# Side-chain replacements in an antibody Fv against ribosomal protein mL53

## The starting design

The starting design was an antibody Fv set against a helix near the C-terminus of its target and the tail that follows it. The target was large ribosomal subunit protein mL53 from Oomycota. All structures and binding outcomes described here were predicted by computer, and none was measured in an experiment.

Target: MAARDVIRFLKKAEISFSSFDSRATGACEFYRQLNATKTKKVNPKCEVVYNVAVHGKSDPLIKLTFINDKQEKYHVPGRDVRDIFNDIEYHCSQIESDLEAQGKSMD

Starting design: VH: EVQLVQSGAEVKKPGASVKVSCKASGYNITRRWTHWVRQAPGQGLEWIGGIDPKNGNTVYRRKFQGRVTMTADTSTSTVYMELSSLRSEDTAVYYCARQSSLGPLLVWGQGTLVTVSS VL: DVQVTQSPSSLSASVGDRVTITCRSSQSLYRSRNRYPLSWYLHKPGKAPQLLIYESSVRVSGVPDRFSGSGSGTDFTLTISSLQPEDFATYYCMQNQTKSLTFGQGTKVEIK

In silico complex, binder last:
Amino acid sequence: MAARDVIRFLKKAEISFSSFDSRATGACEFYRQLNATKTKKVNPKCEVVYNVAVHGKSDPLIKLTFINDKQEKYHVPGRDVRDIFNDIEYHCSQIESDLEAQGKSMD
Amino acid sequence: EVQLVQSGAEVKKPGASVKVSCKASGYNITRRWTHWVRQAPGQGLEWIGGIDPKNGNTVYRRKFQGRVTMTADTSTSTVYMELSSLRSEDTAVYYCARQSSLGPLLVWGQGTLVTVSS
Amino acid sequence: DVQVTQSPSSLSASVGDRVTITCRSSQSLYRSRNRYPLSWYLHKPGKAPQLLIYESSVRVSGVPDRFSGSGSGTDFTLTISSLQPEDFATYYCMQNQTKSLTFGQGTKVEIK
Repeated sequence: MAARDVIRFLKKAEISFSSFDSRATGACEFYRQLNATKTKKVNPKCEVVYNVAVHGKSDPLIKLTFINDKQEKYHVPGRDVRDIFNDIEYHCSQIESDLEAQGKSMD
Repeated sequence: EVQLVQSGAEVKKPGASVKVSCKASGYNITRRWTHWVRQAPGQGLEWIGGIDPKNGNTVYRRKFQGRVTMTADTSTSTVYMELSSLRSEDTAVYYCARQSSLGPLLVWGQGTLVTVSS
Repeated sequence: DVQVTQSPSSLSASVGDRVTITCRSSQSLYRSRNRYPLSWYLHKPGKAPQLLIYESSVRVSGVPDRFSGSGSGTDFTLTISSLQPEDFATYYCMQNQTKSLTFGQGTKVEIK
């Protein structure tokens, strides 16, 4: 499951959106999947935070801190949750490749 | 430490079979495909085939279809390649390699020299 | 099957030279996130191959900055911006668009 795969690579996920923003469906679903009890059990140390955004002030935003301490921001107005996970999964695969190059494993 | 350690060099006669082992450590072999690549003297790298240890599915280069068998033993974290009906042109160094999630071959075994001579 | 062909087969160069190796696939490789399923390997006698570049342009952690990859569709390039003594080796491209992997025939980079 995409959320359970992704959370392994995260130290923190901050998801910001207004519940009144019709373009925030993907961000909201991303938050729900990442915040699910089964997902959090995979990496209990990952902090998953919902920030209430001011209506009409900003786009839905996902801000991630990865296990390598790099941060990425994803502006996701109108984006489907599967597409959001695909972008993040690609970055996770790069991190895994870097660990493997150092002789390490996510296992 | 993630690594792949292969079995030792083999000397075989034409018509015989050889089975090379590839033991993984520091890694769950069911998470990725393992591939076999060889290099004959004076030649380039040649892909032989690959196996998904999770389910035993294989894909082989057409040239080797019918002569090669790849298997995995998840309890010992070991992948095997068996090549039968050996010919002198099968003399090569045989490598196992783990495929990363984006598809390249990142972690390689040290290689196994197989010599086929009369 | 997707075939890949390298050019040149060999080249002679001096330390400090800029070296360019090309890889051409028989089919256009797909584009995902402006990356292509093509990788570059360095191989020295007696050692296992070493991955340098994957997804056409992504450098593996620990590989020096002088190595870069580029290209799209059918045409891909490995560039070594300033050749070092340790870079004399044979280089291979490999496609992984299909389950069957395919290596190029190799490019030997030799000391002039």

The prefixes H: and L: mark the binder's heavy and light chains, and residues without a prefix belong to the target. Numbering runs sequentially along each chain.

The site was rich in acidic residues, which the binder met with arginines. Salt bridges joined L:R33 to D87, H:R32 to E96, H:R98 to E100 and H:R31 to D107. On the helix, Y90 was surrounded by H:L102, L:R35 and L:E55, the last also forming a hydrogen bond with it. Further along, H:S101 and H:S100 hydrogen-bonded to S93 and E100 respectively, H:L106 lay against S97, E100 and A101, and L:S61 rested on D98. At the tail, H:V2 covered G103 to S105, sharing a main-chain hydrogen bond with G103, and H:N28 made a backbone hydrogen bond to D107.

Each mutant was compared with the baseline, meaning the best design up to that point.

## L:V60E

Replacing L:V60 in CDR-L2 with glutamate gave a large predicted loss. The valine had only grazed A101, and the mutant could not be placed on the target with confidence, so its contacts were unknown. A carboxylate is plausibly a poor neighbor for the methyl group of A101 and the negative charge of nearby D98. The starting design remained the baseline.

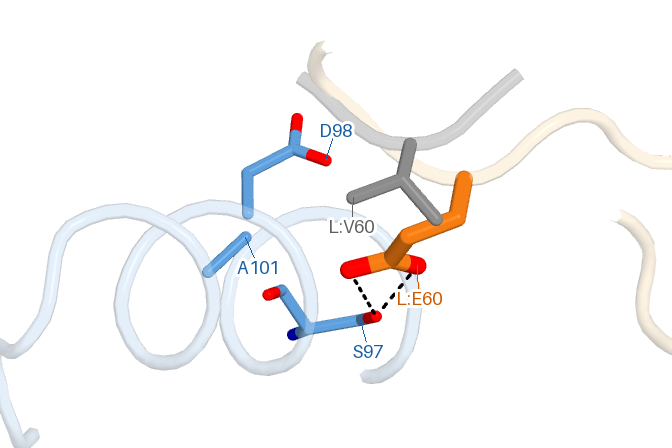
L:V60E beside S97, D98 and A101, with the old side chain in gray, the new one in orange and target residues in blue. The close-ups each come from a single predicted structure, whose polar contacts are dashed; a bond that most other predictions lack is treated as absent in the text.

## L:R33Q

The CDR-L1 mutant L:R33Q was a poorer predicted binder. Arginine had lain against D87 and formed a salt bridge with it, whereas the glutamine mutant yielded no reliable bound structure. Glutamine can form hydrogen bonds but is shorter and uncharged, and this result alone could not show which difference mattered. The replacement was not kept.

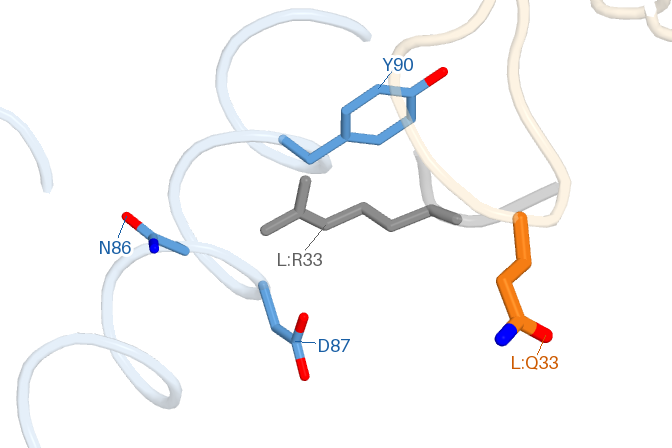
L:R33Q, laid onto the earlier design's pose, with N86, D87 and Y90.

## L:V58I

With L:V58I in CDR-L2, the Fv was predicted to bind far better. Valine had scarcely reached Y90 and Q94, while isoleucine packed against Q94. Elsewhere, L:R35 gained a salt bridge with D87.

Isoleucine keeps valine's branched, nonpolar character and adds one carbon. That extra reach probably closed a gap against the helix, since even a polar residue such as glutamine offers methylene groups for packing. This mutant became the baseline.

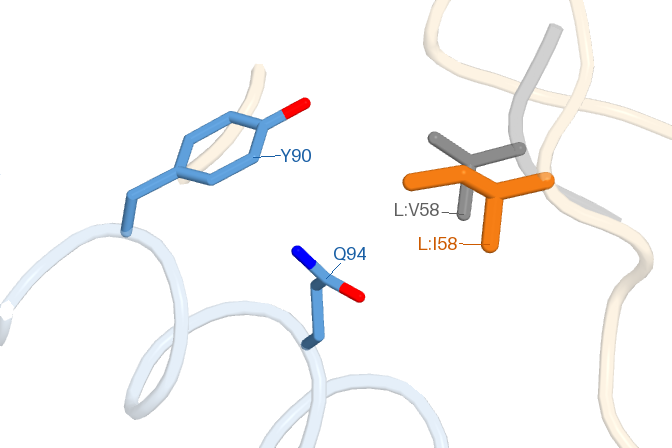
L:V58I with Y90 and Q94.

## H:Y27H

H:Y27H, in CDR-H1, was predicted to be harmless but brought no clear gain. Both rings merely brushed S105 and D107 in the tail, suggesting that the interface depended little on either. Packing of H:E1 against G103 and of L:Y54 against S97 disappeared without evident cost. The baseline kept its tyrosine.

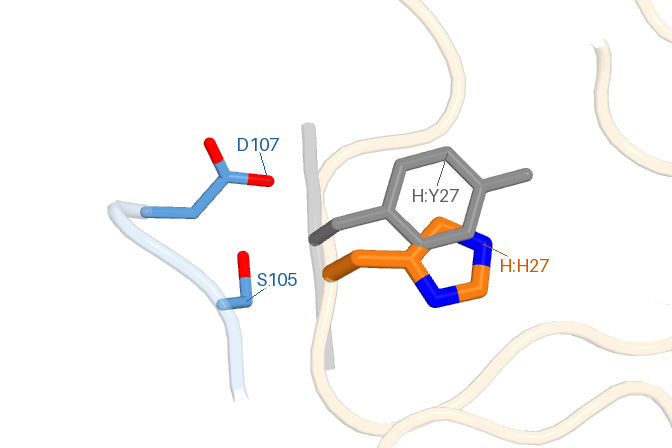
H:Y27H with S105 and D107.

## L:I58T

Threonine in place of L:I58 was expected to reduce affinity sharply. Where isoleucine had packed against Q94, threonine made only glancing contact with Y90 and Q94. Also lost were the hydrogen bond from H:S100 to E100, the salt bridge from L:R35 to D87 and the packing of L:Y54 on S97.

Threonine is about the size of valine and carries a hydroxyl, so it probably gave up both reach and nonpolar surface. Isoleucine stayed.

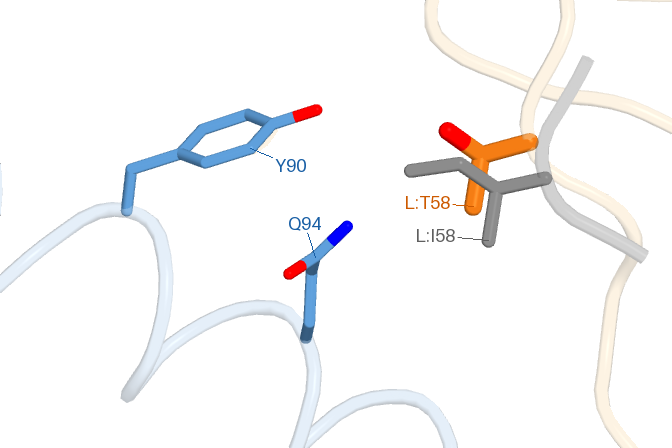
L:I58T with Y90 and Q94.

## L:I58E

L:I58E gave a predicted loss. Glutamate exchanged the packing on Q94 for a hydrogen bond to the same residue. H:S100 switched its hydrogen bond from E100 to S97, and the L:R35 salt bridge with D87 and the L:Y54 contact with S97 were again missing.

A new hydrogen bond need not repay the cost of drawing a charged group out of water. Glutamate's ability to reach Q94 may nevertheless explain why it fared less badly than threonine. The baseline was unchanged.

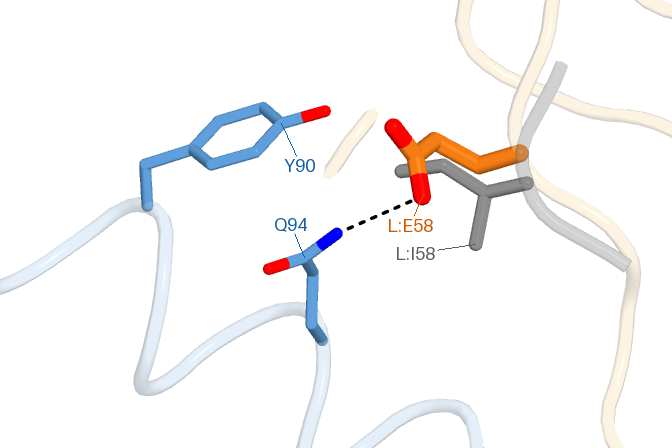
L:I58E with Y90 and Q94.

## L:R33S

The L:R33S mutant was predicted to bind far worse. In this baseline, the arginine formed salt bridges with both D83 and D87, although it also lay near the positive charge of R79. No dependable placement emerged for the serine mutant. Serine removes the charge and most of the side chain's hydrocarbon together, so the loss could not be assigned to charge alone. Arginine was retained.

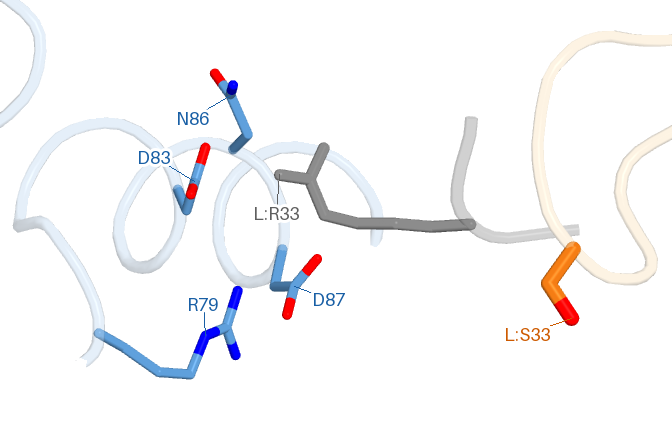
L:R33S with R79, D83, N86 and D87.

## L:V60L

Leucine in place of L:V60 was expected to enhance affinity. Valine had only skimmed A101, but leucine settled against both S97 and A101, one helical turn apart. Its neighbor L:S61 gained a backbone hydrogen bond to D98, while L:Y54 lost its packing on S97.

Small side chains such as those of S97 and A101 leave a low patch on a helix, which the longer leucine probably covered better. The replacement was carried forward, giving a baseline of L:V58I/L:V60L.

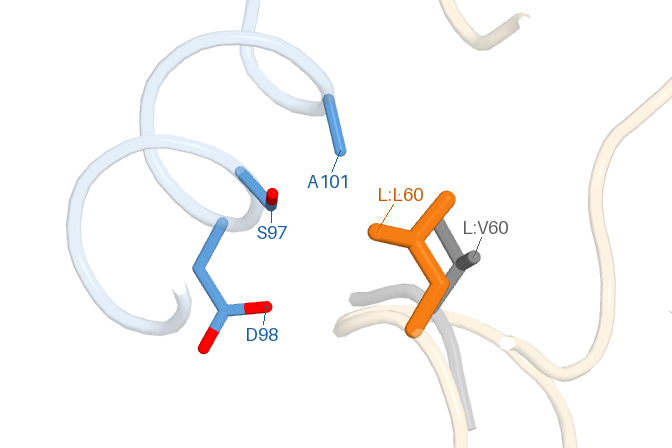
L:V60L with S97, D98 and A101.

## H:S101G

H:S101G, in CDR-H3, was predicted to be very harmful. Serine had hydrogen-bonded to S93, which glycine hardly contacted, and L:I58 lost the packing on Y90 that it had in this baseline. Glycine lacks the hydroxyl and allows more backbone freedom, so both the missing bond and a looser loop may have contributed. Serine stayed in place.

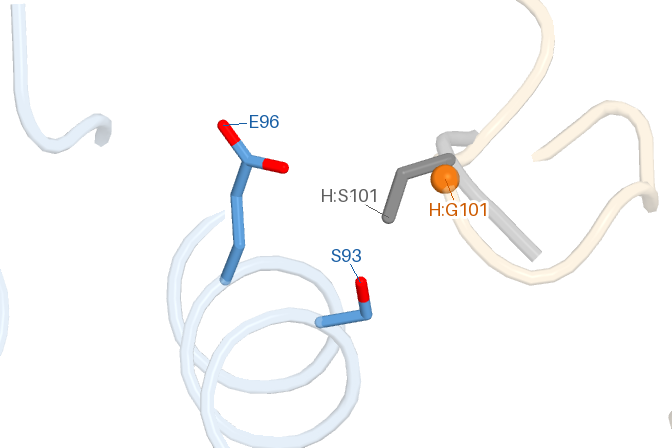
H:S101G with S93 and E96.

## H:S100D

At the adjacent CDR-H3 position, H:S100D produced a much poorer predicted binder. The serine had formed a hydrogen bond with E100, and the mutant's position on the target was too uncertain to interpret. Aspartate would put a negative charge where a hydrogen-bond donor had faced a carboxylate, making repulsion a likely cause. The baseline stood.

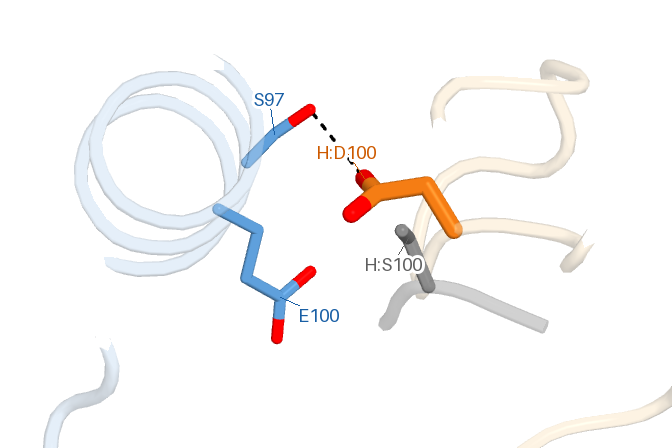
H:S100D with S97 and E100.

## L:I58T in the presence of L:L60

Made on the baseline containing L:L60, L:I58T again brought a large predicted loss. Here isoleucine had packed against both Y90 and Q94, and threonine offered a hydrogen bond to Y90 instead. Meanwhile, the hydrogen bonds from L:E55 to Y90 and from H:S100 to E100 were lost.

Y90 had in effect swapped one polar partner for another while the packing went uncompensated. The agreement across two baselines supported a preference for nonpolar bulk, and isoleucine was kept.

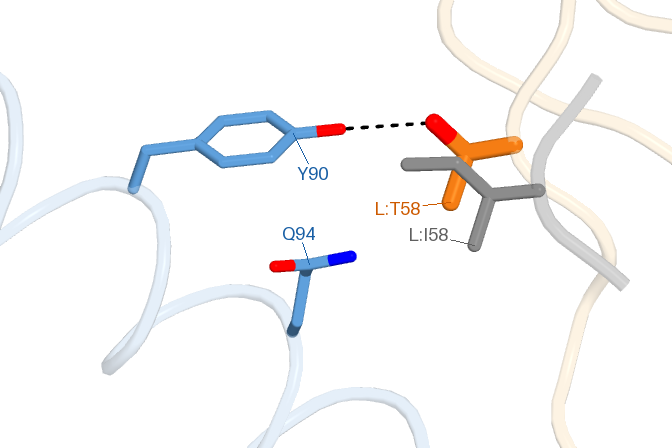
L:I58T beside Y90 and Q94.

## H:R31L

The CDR-H1 replacement H:R31L was predicted to be harmful. Arginine had formed salt bridges with E96 and D107 despite lying close to R8. Leucine removed that meeting of like charges and packed against D107, but could make neither bridge. The two attractions apparently outweighed the one repulsion, and arginine remained.

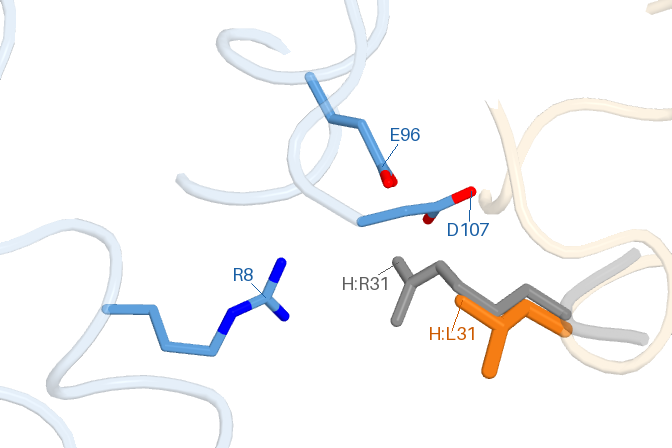
H:R31L with R8, E96 and D107.

## L:L60A

Shortening L:L60 to alanine was expected to reduce affinity greatly. Leucine had covered S97 and A101, and no trustworthy arrangement of the complex was found with alanine. A lone methyl group presumably could not span the distance to the helix, in keeping with leucine's earlier advantage over valine. Leucine was retained.

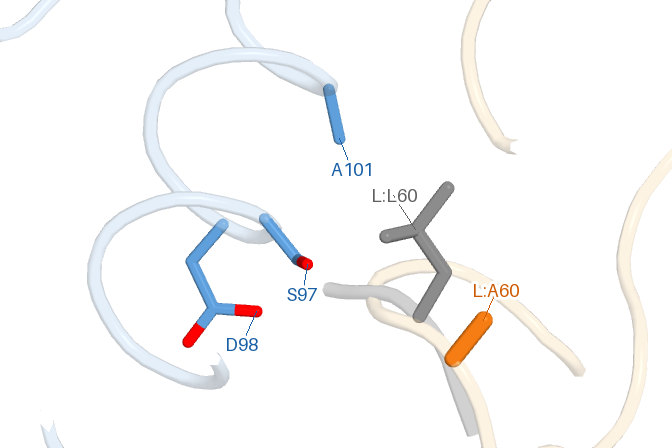
L:L60A with S97, D98 and A101.

## L:R33I

L:R33I left predicted binding about the same. Arginine had bridged to D83 and D87 and rested against N86, close to R79, whereas isoleucine made no consistent contact with the target.

The contacts did not explain why isoleucine was tolerated when glutamine and serine were not. All three removed the salt bridges as well as any repulsion from R79, although each was tested on a different baseline. The bridges were evidently dispensable in this setting, a reminder that a visible contact is not necessarily an essential one. With no gain predicted, the baseline kept arginine.

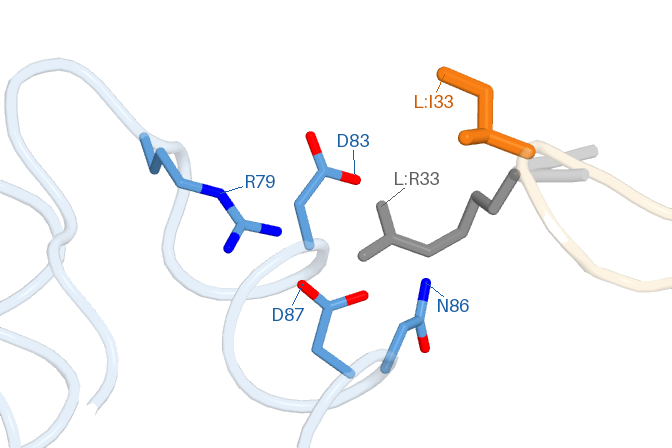
L:R33I with R79, D83, N86 and D87.

## H:R98Y

A large predicted loss followed H:R98Y, at the base of CDR-H3. Tyrosine hydrogen-bonded to E100 and lay against it, replacing arginine's salt bridge. Around it, H:S100 moved its hydrogen bond from E100 to S97, H:L106 lost its packing on E100, and H:L102 gained contact with Q94 as L:I58 lost it.

A neutral ring probably could not substitute for the positive charge at E100, and its shape may have disturbed the surrounding fit. The replacement was not adopted.

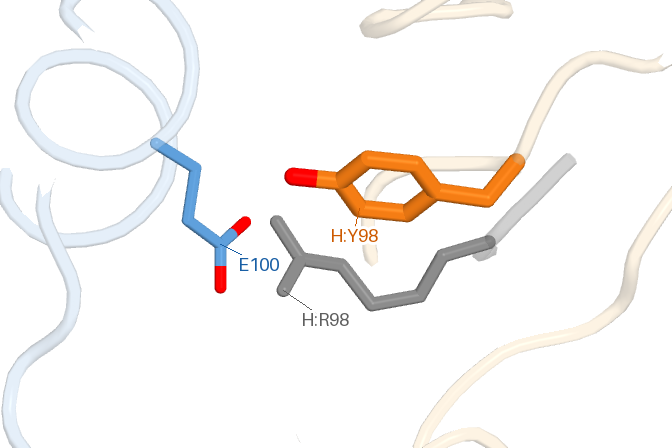
H:R98Y with E100.

## The final design

The best design overall was L:V58I/L:V60L, a far better predicted binder than the start. Its interface was modelled with moderate confidence. Each of its two replacements added a single carbon to a CDR-L2 side chain that had only just reached the target helix.

Final design: VH: EVQLVQSGAEVKKPGASVKVSCKASGYNITRRWTHWVRQAPGQGLEWIGGIDPKNGNTVYRRKFQGRVTMTADTSTSTVYMELSSLRSEDTAVYYCARQSSLGPLLVWGQGTLVTVSS VL: DVQVTQSPSSLSASVGDRVTITCRSSQSLYRSRNRYPLSWYLHKPGKAPQLLIYESSIRLSGVPDRFSGSGSGTDFTLTISSLQPEDFATYYCMQNQTKSLTFGQGTKVEIK

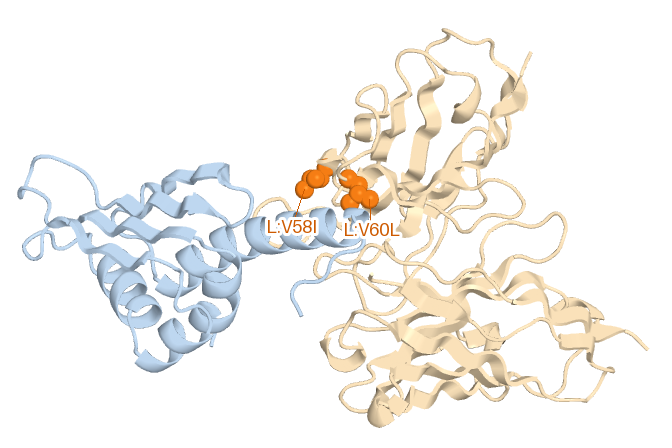
The whole final complex, with the target in pale blue, the binder in pale orange and the side chains changed by L:V58I/L:V60L as orange spheres.

## What this target wants from a binder

The predictions favored nonpolar CDR-L2 side chains long enough to meet the helix: L:I58 against Y90 and Q94, and L:L60 against S97 and A101. These joined the packing supplied by H:L102 and H:L106, which were not varied. Smaller or acidic residues fared worse at both light-chain positions, and polar replacements for L:I58 lost ground even when they formed a hydrogen bond.

Around this packing, the predictions favored positive charge at H:R98, facing E100, and at H:R31, facing E96 and D107. They also favored small hydroxyl side chains at H:S100 and H:S101, facing E100 and S93. Each of these four preferences rested on one replacement, but together they argued against neutralizing the arginines, placing an acid beside E100 or removing the partner of S93.

There was more latitude at H:Y27, which accepted histidine, and at L:R33, where isoleucine matched arginine in the final baseline. Glutamine and serine at L:R33 were predicted to be harmful on earlier baselines and remained choices to avoid.